A histidine on a strand of ribosomal RNA small subunit methyltransferase G marked the site addressed by this 74-residue minibinder. All structures and outcomes here were computed rather than measured, so every effect on binding is a prediction.

Target sequence: MKEDEARAWLAERFPAAAVSRLAHFAEIVTQETERQNLISPSTIPLIWSRHIVDSAQLLSFAPATAQHWVDIGTGAGFPGIVAAILFDGQVTMIEPRAKRAIFLRKTAEALGVSAIVHQARAETAPVKQANIISARAVATVDALFGMTAQYRSPETTYLLPRGRTGQDEIVKARGEWHGTFHVEQSVTDPTSIILIATGVRARCSASR

Starting binder: PRYEFIARPEGRPPITIWINSDVEIDLGGRTEPAPGSPDELPEEIREQVEDILRRYFPINLDDVPLFFRQIPER

In silico complex, binder last:
């Protein structure tokens, strides 16, 4: 996806005020990447497709009734801050690194978005009852399901962008976890997918 | 058991849904995709399949060819 196509894609789907906040976020990330490792410098010219639309496309799969979105290992705020701009509900970001957690809080304040940032490991974060769980490049799908057991209910939707190894991860996770799974091709990259999973629970040992 | 449901609409890529559940569906040991209707499925499974398909086909699921199979255990 080209940068002009990415901006058009957003303008067709979101209000101008929201797209303006995404532009402000892109500037903040670009400037801060000079000071700390937030995104790869080679992706700065591609920030609209590789980071912003790559995050925003997840909104297409958010259930209309969802009220609480939890982003695990949000890093520079992809998808966490993008969700906080676009999602009509509460957004919680979990980021274990202090410098990144400080950046996320300052960024949310600068953008005028309401979001909660926990500096914590995913396993120990004080979060309950997520309607949506997202994570980008934090752990394998199998490990994420294990880490997030406290957060989920039967209605929880996982929205997991995965790269070229995503199909292998999904096959492995489907062997170890009960649930309903399907994939969408990423609109930004034909080699990338989004795993959408619901009803995720440990395989029932009571069945033998 | 593990089930695979494939929607094959004209003019676009198939949509594949995998369900791993304790709910049993009698597909006669079918391991190859074969035509089926959501109405043949237990309510829990049918609701999950239909909820996903309605994101793509909100108006009429009857026009969407659907194929079922059970995935063999490893």
């Amino acid at each position: 996806m080209k940068e002009d196509e990415a901006r058009a894609w957003l303008a067709e789907r979101f209000p101008a005020a929201a797209v303006s906040r995404l532009a402000h976020f892109a500037e903040i990330v670009t400037q801060e990447t000079e000071r700390q490792n937030l995104i790869s410098p080679s992706t700065i010219p591609l920030i609209w497709s590789r980071h912003i639309v790559d995050s925003a496309q997840l909104l297409s799969f958010a259930p209309a009734t969802a009220q609480h979105w939890v982003d695990i290992g949000t890093g520079a705020g992809f998808p966490g801050i993008v969700a906080a701009i676009l999602f009509d509900g509460q957004v919680t970001m979990i980021e274990p690194r202090a410098k990144r957690a400080i950046f996320l809080r300052k960024t949310a304040e600068a953008l005028g978005v309401s979001a909660i940032v926990h500096q914590a490991r995913a396993e120990t974060a004080p979060v309950k009852q997520a309607n949506i769980i997202s994570a980008r490049a934090v752990a394998t799908v199998d490990a994420l399901f294990g880490m997030t057991a406290q957060y989920r209910s039967p209605e929880t939707t996982y929205l997991l962008p995965r790269g070229r190894t995503g199909q292998d991860e999904i096959v492995k996770a489907r062997g170890e976890w009960h649930g309903t799974f399907h994939v969408e091709q990423s609109v930004t990259d034909p080699t990338s997918i989004i795993l959408i999973a619901t009803g995720v629970r440990a395989r029932c040992s009571a069945s033998r | 058991p593990r089930y695979e449901f494939i929607a094959r609409p004209e003019g676009r890529p198939p949509i594949t849904i995998w369900i791993n559940s304790d709910v049993e569906i009698d597909l006669g040991g079918r391991t190859e995709p074969a035509p089926g209707s959501p109405d043949e499925l237990p309510e829990e499974i049918r609701e999950q399949v239909e909820d996903i398909l309605r994101r793509y086909f909100p108006i009429n699921l009857d026009d969407v060819p659907l194929f079922f199979r059970q995935i063999p255990e490893r």

In the starting model, the binder's second strand paired with the target strand carrying that histidine, H182. Backbone hydrogen bonds joined binder W18 to target F181 and binder N20 to target G179. Alongside, the binder's first helix set Q48, I52 and Y56 against target T180, H182 and E184, respectively.

## Round 1: position 17

I to L at position 17 in the binder produced far looser predicted binding than the start, which remained the running best. Binder I17, on the second strand, had only grazed target T180, F181 and H182, and the variant could not be placed reliably on the target. Isoleucine branches at its beta carbon and favors strands more than leucine does, so it may have supported the shape needed for pairing.

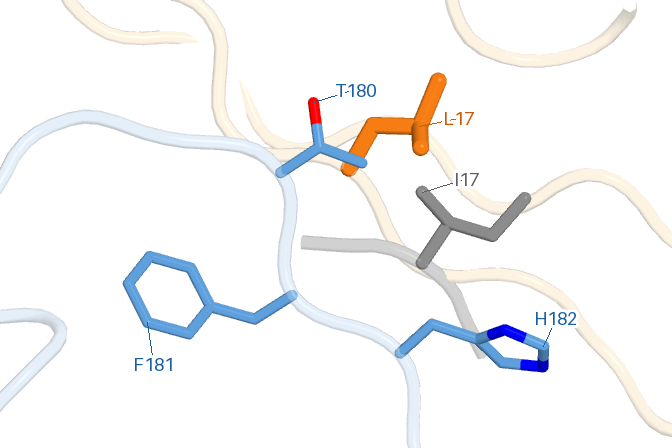
I to L at binder position 17 near target T180, F181 and H182, with the old side chain gray, the new one orange and target residues blue. Dashes in these pictures mark polar contacts in a single prediction; a bond that most other predictions lack is treated as absent in the text.

## Round 2: position 20

Against the target, N to D at position 20 made for an essentially unchanged binder in the prediction, and was not kept. Binder N20 had hydrogen-bonded to the backbone of target R174 and W177. Aspartate, lacking the amide donor, lost those bonds but kept the strand pairing and found new bonds to target G179 and R201, which may have compensated.

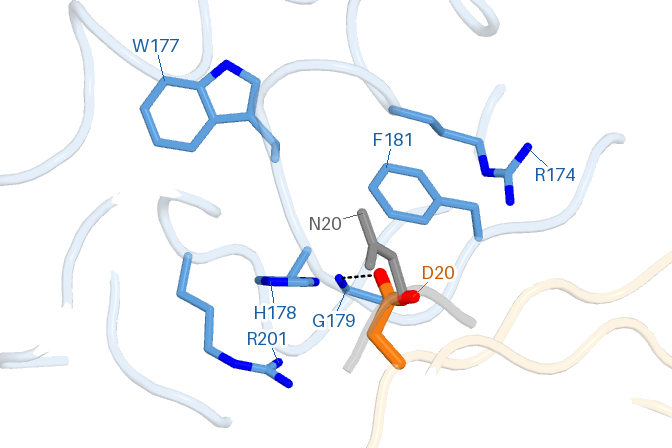
N to D at binder position 20, with target R174, W177, H178, G179 and R201.

## Round 3: positions 19 and 52

I to T at position 19 and I to K at position 52 on the binder: predicted binding went down versus the running best, and both were dropped. The isoleucines had rested against target T180 and H182, respectively, and the variant had no dependable bound arrangement. Trading nonpolar contacts for polar or charged groups plausibly hurt, though neither edit could be blamed alone.

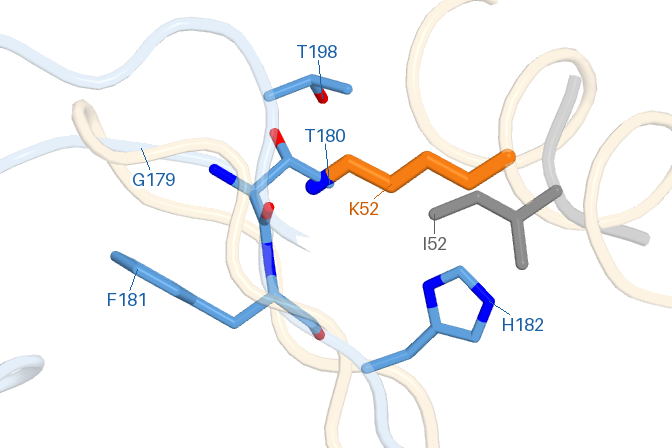
I to K at binder position 52, with the variant laid onto the earlier design's pose near target T180, H182 and T198.

## Round 4: positions 21 and 52

The next entry, S to T at position 21 with I to V at position 52, was a large predicted improvement and became the running best. Binder T21, like the serine, only skimmed the target near H178, while V52 kept isoleucine's contact with target H182. Elsewhere, binder N20 gained a hydrogen bond to the backbone of target G175 and contact with target W177. A smaller side chain on the helix may have let the binder settle closer, but this round did not separate the edits.

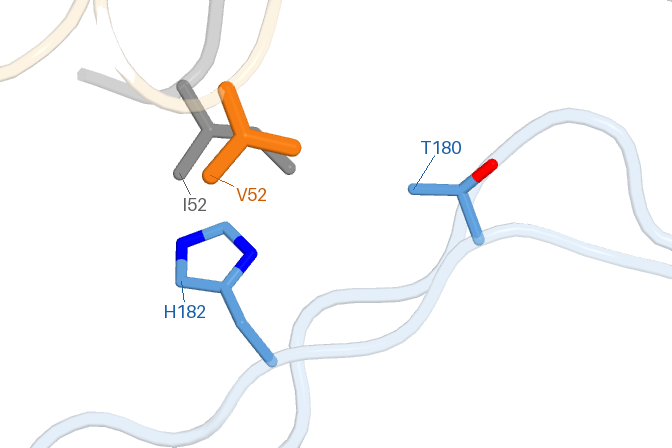
I to V at binder position 52, beside target T180 and H182.

## Round 5: position 18

W to D at position 18 produced far looser modelled binding than the running best and was discarded. Binder W18 had spread across target R174, F181, H182 and V183. Aspartate preserved the backbone pairing and formed a salt bridge with target R174, but gave up the rest of that packing. A charge pair, which competes with water, apparently could not replace the broad indole ring.

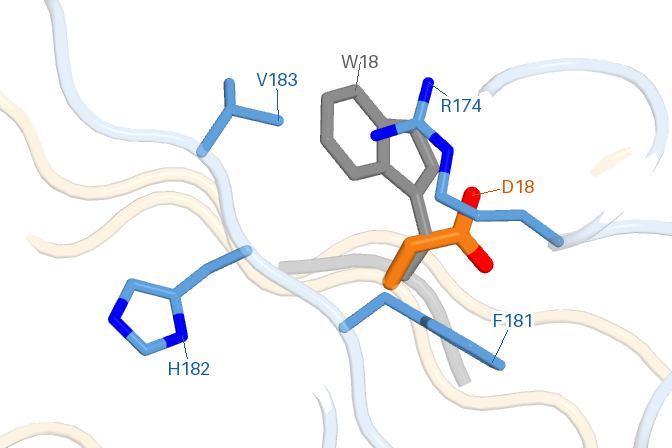
W to D at binder position 18, with target R174, F181, H182 and V183.

## Round 6: positions 37 and 71

S to D at position 37 with I to L at position 71 made for a far worse predicted binder, so the running best stood. Neither loop position touched the target consistently, before or after. Binder N20 lost its recently gained contacts with target G175 and W177, hinting at an indirect effect, but the contacts did not explain so large a drop.

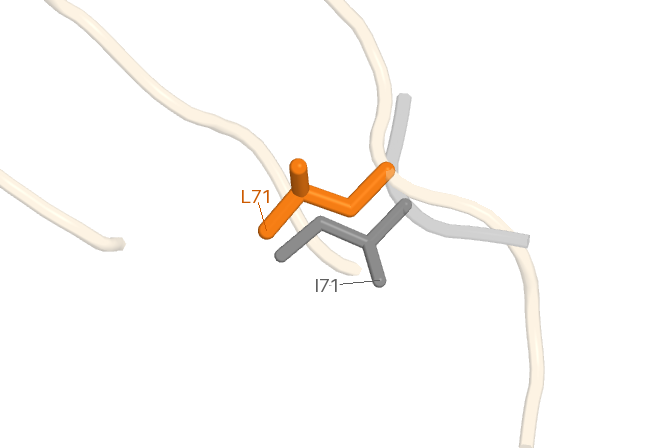
I to L at binder position 71, with no target residue close enough to draw.

## Round 7: positions 2 and 48

R to L at position 2 and Q to R at position 48 on the binder: computed binding went up, and both were carried forward. On the first strand, binder R2 had hovered near target R174, a like charge, whereas L2 lay against it. On the helix, binder R48 kept glutamine's hydrogen bond to target T180 and also reached the backbone of target G179. Relief of repulsion, new packing or arginine's longer reach could each have contributed.

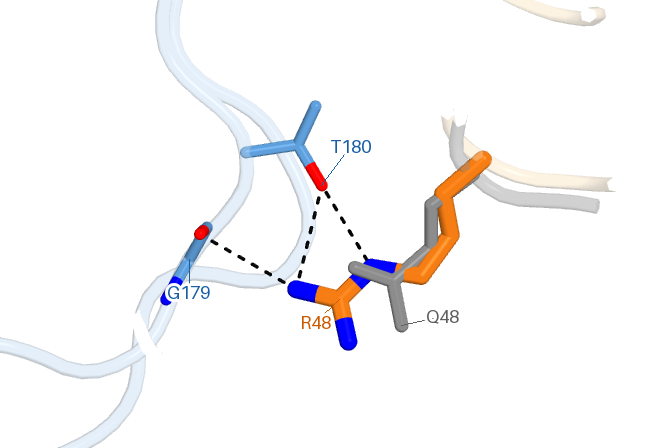
Q to R at binder position 48, beside target G179 and T180.

## Round 8: positions 18 and 52

The entry pairing W to F at position 18 with V to I at position 52 was a predicted regression from the running best and was set aside. Binder F18 still paired with target F181, but exchanged target R174, H182 and V183 for Q167 and I170. Binder I52 still met target H182, while binder N20 lost its hold on target G175 and W177. The smaller ring, the bulkier helix residue or both may have shifted the fit.

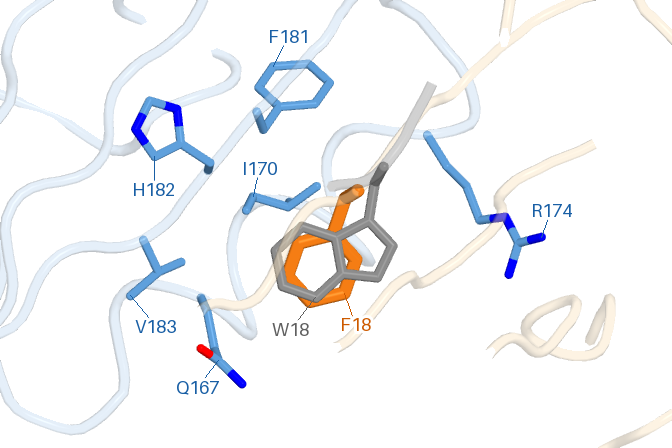
W to F at binder position 18, among target Q167, I170, R174, F181, H182 and V183.

## Round 9: positions 19 and 56

I to H at position 19 with Y to F at position 56 produced predicted binding roughly equivalent to the running best, and neither was kept. Binder H19 hydrogen-bonded to target G179 and T180, while binder R48 lost its bonds to those same residues. Without tyrosine's hydroxyl, binder F56 lost hydrogen bonds to target H182 and E184 and nestled against target F61, H182 and I196. Gains and losses seemed to cancel.

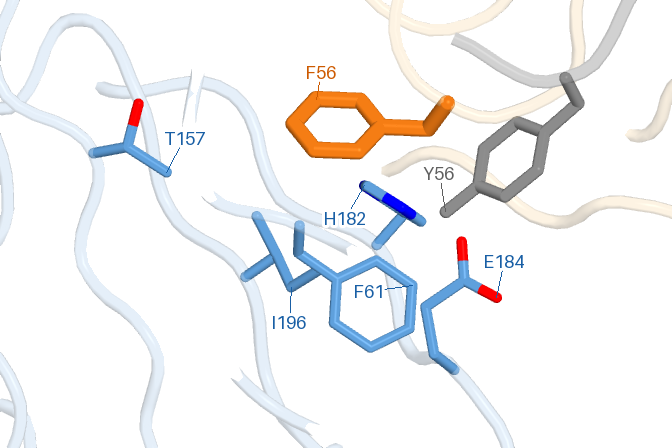
Y to F at binder position 56, with the old binder laid onto the new pose near target F61, H182, E184 and I196.

## Round 10: positions 19 and 52

Against the target, I to V at position 19 with V to A at position 52 made for a worse binder in the model, and both were dropped. Their firm contacts with target T180 and H182, respectively, became glancing ones. Both edits removed carbon, probably leaving the target strand too loosely covered.

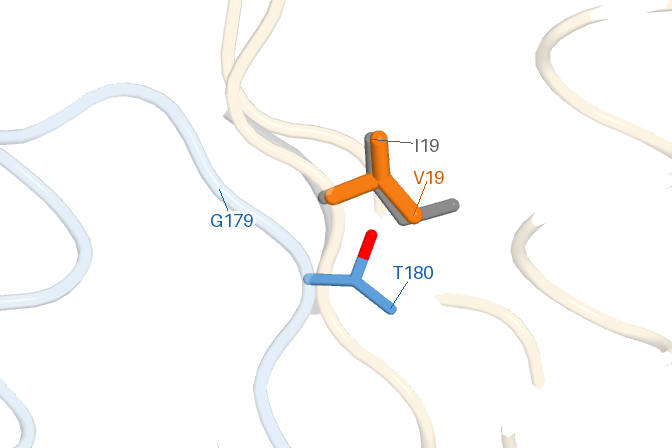
I to V at binder position 19, beside target G179 and T180.

## Round 11: position 34

A to Q at position 34 on the binder: predicted binding stayed flat, and the running best was retained. Neither side chain made lasting contact with the target, so this loop presumably had room for a longer, polar residue.

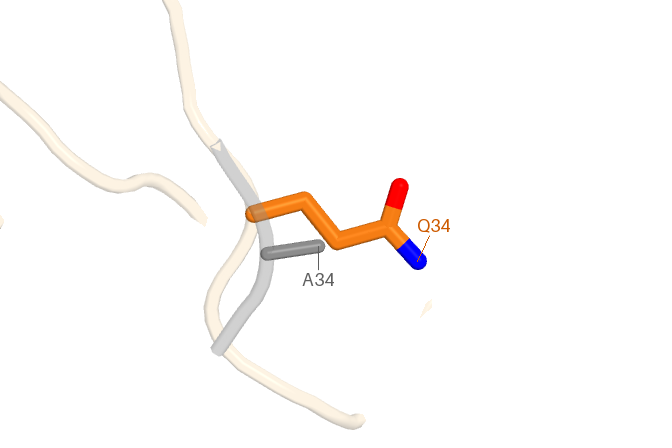
A to Q at binder position 34, with no target residue near enough to show.

## Round 12: positions 11 and 34

The entry combining G to D at position 11 with A to L at position 34 brought no real predicted change from the running best and was not adopted. Both loop positions stayed off the interface, where the added charge and nonpolar bulk found no steady target partner.

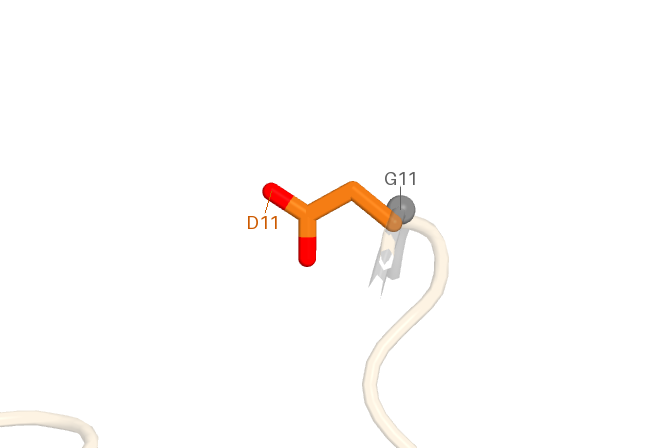
G to D at binder position 11, with no target residue within drawing range.

## Round 13: position 58

P to G at position 58 produced tighter predicted binding than the running best and was carried forward. Neither loop residue engaged the target, but the neighboring helix contacts changed. Binder Y56 gained contact with target I196, and binder F57 with target H182 and E184, while binder R55 and Y56 lost hydrogen bonds. Replacing rigid proline with flexible glycine may have freed the end of the helix to lay its rings against the target.

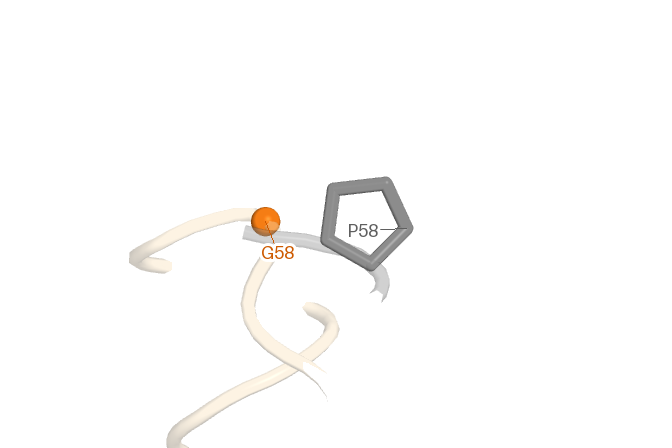
P to G at binder position 58, with the old binder laid onto the new pose and no target residue close enough to draw.

## Round 14: positions 52 and 73

V to Y at position 52 with E to W at position 73 made for a worse predicted binder, and neither was kept. Binder Y52 reached beyond target H182 to T180 and T198, and hydrogen-bonded to target H182 and the I196 backbone. Binder W73 lay against target G175, E176 and R203, but sacrificed glutamate's salt bridge with that arginine. Binder Y56 and F57 also slipped off target F61 and E184, respectively. Crowding at the helix or the lost charge pair may have outweighed the added contacts.

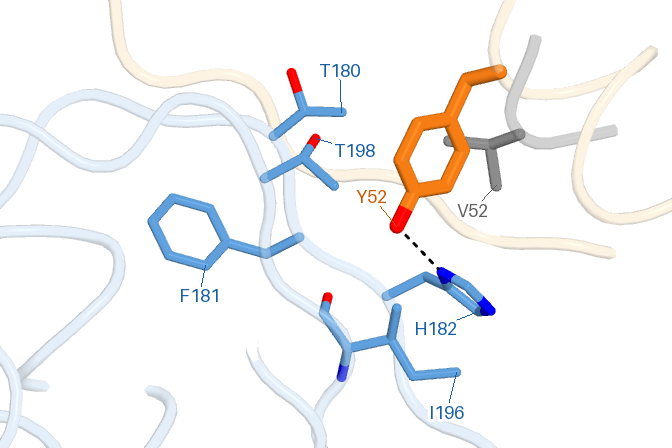
V to Y at binder position 52, with target T180, H182, I196 and T198.

## Round 15: position 21

T to S at position 21 on the binder: computed binding was flat versus the running best, so threonine stayed. Either residue only brushed target H178, although binder D22 lost its hydrogen bond to that histidine. This reversal suggested that valine at binder position 52 had supplied most of the gain in round 4.

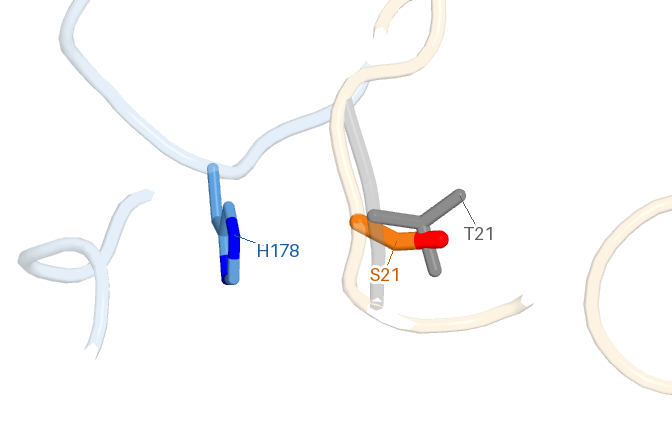
T to S at binder position 21, beside target H178.

## The overall best

The design from round 13 finished best, with far better predicted binding than the start. It carried R to L at position 2, S to T at position 21, Q to R at position 48, I to V at position 52 and P to G at position 58.

Final binder: PLYEFIARPEGRPPITIWINTDVEIDLGGRTEPAPGSPDELPEEIRERVEDVLRRYFGINLDDVPLFFRQIPER

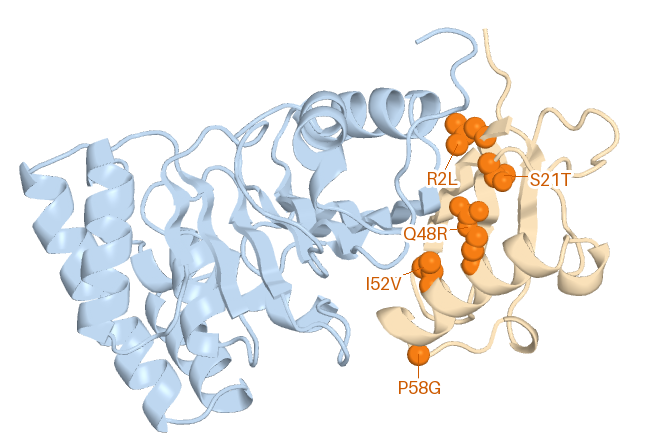
The whole final complex, with the target pale blue, the binder pale orange and side chains that differ from the start as orange spheres.

The predictions favored a binder strand paired with target G179 and F181, carrying isoleucine at position 17, tryptophan's broad ring at 18, a side chain able to reach target T180 at 19, and a small hydrogen-bonding residue at 20. On the binder's helix, they favored compact valine at 52 against target H182 and aromatic rings at 56 and 57, followed by glycine. Binder L2 and R48, beside target R174 and T180, were favored as a pair.

The predictions disfavored leucine at binder position 17 and aspartate at 18. Variants with alanine, isoleucine, lysine or tyrosine at 52 also fared worse, though each carried another edit. Binder loop positions 11 and 34 were tolerant, but the joint change at 37 and 71 was costly, so distance from the target did not make an edit safe.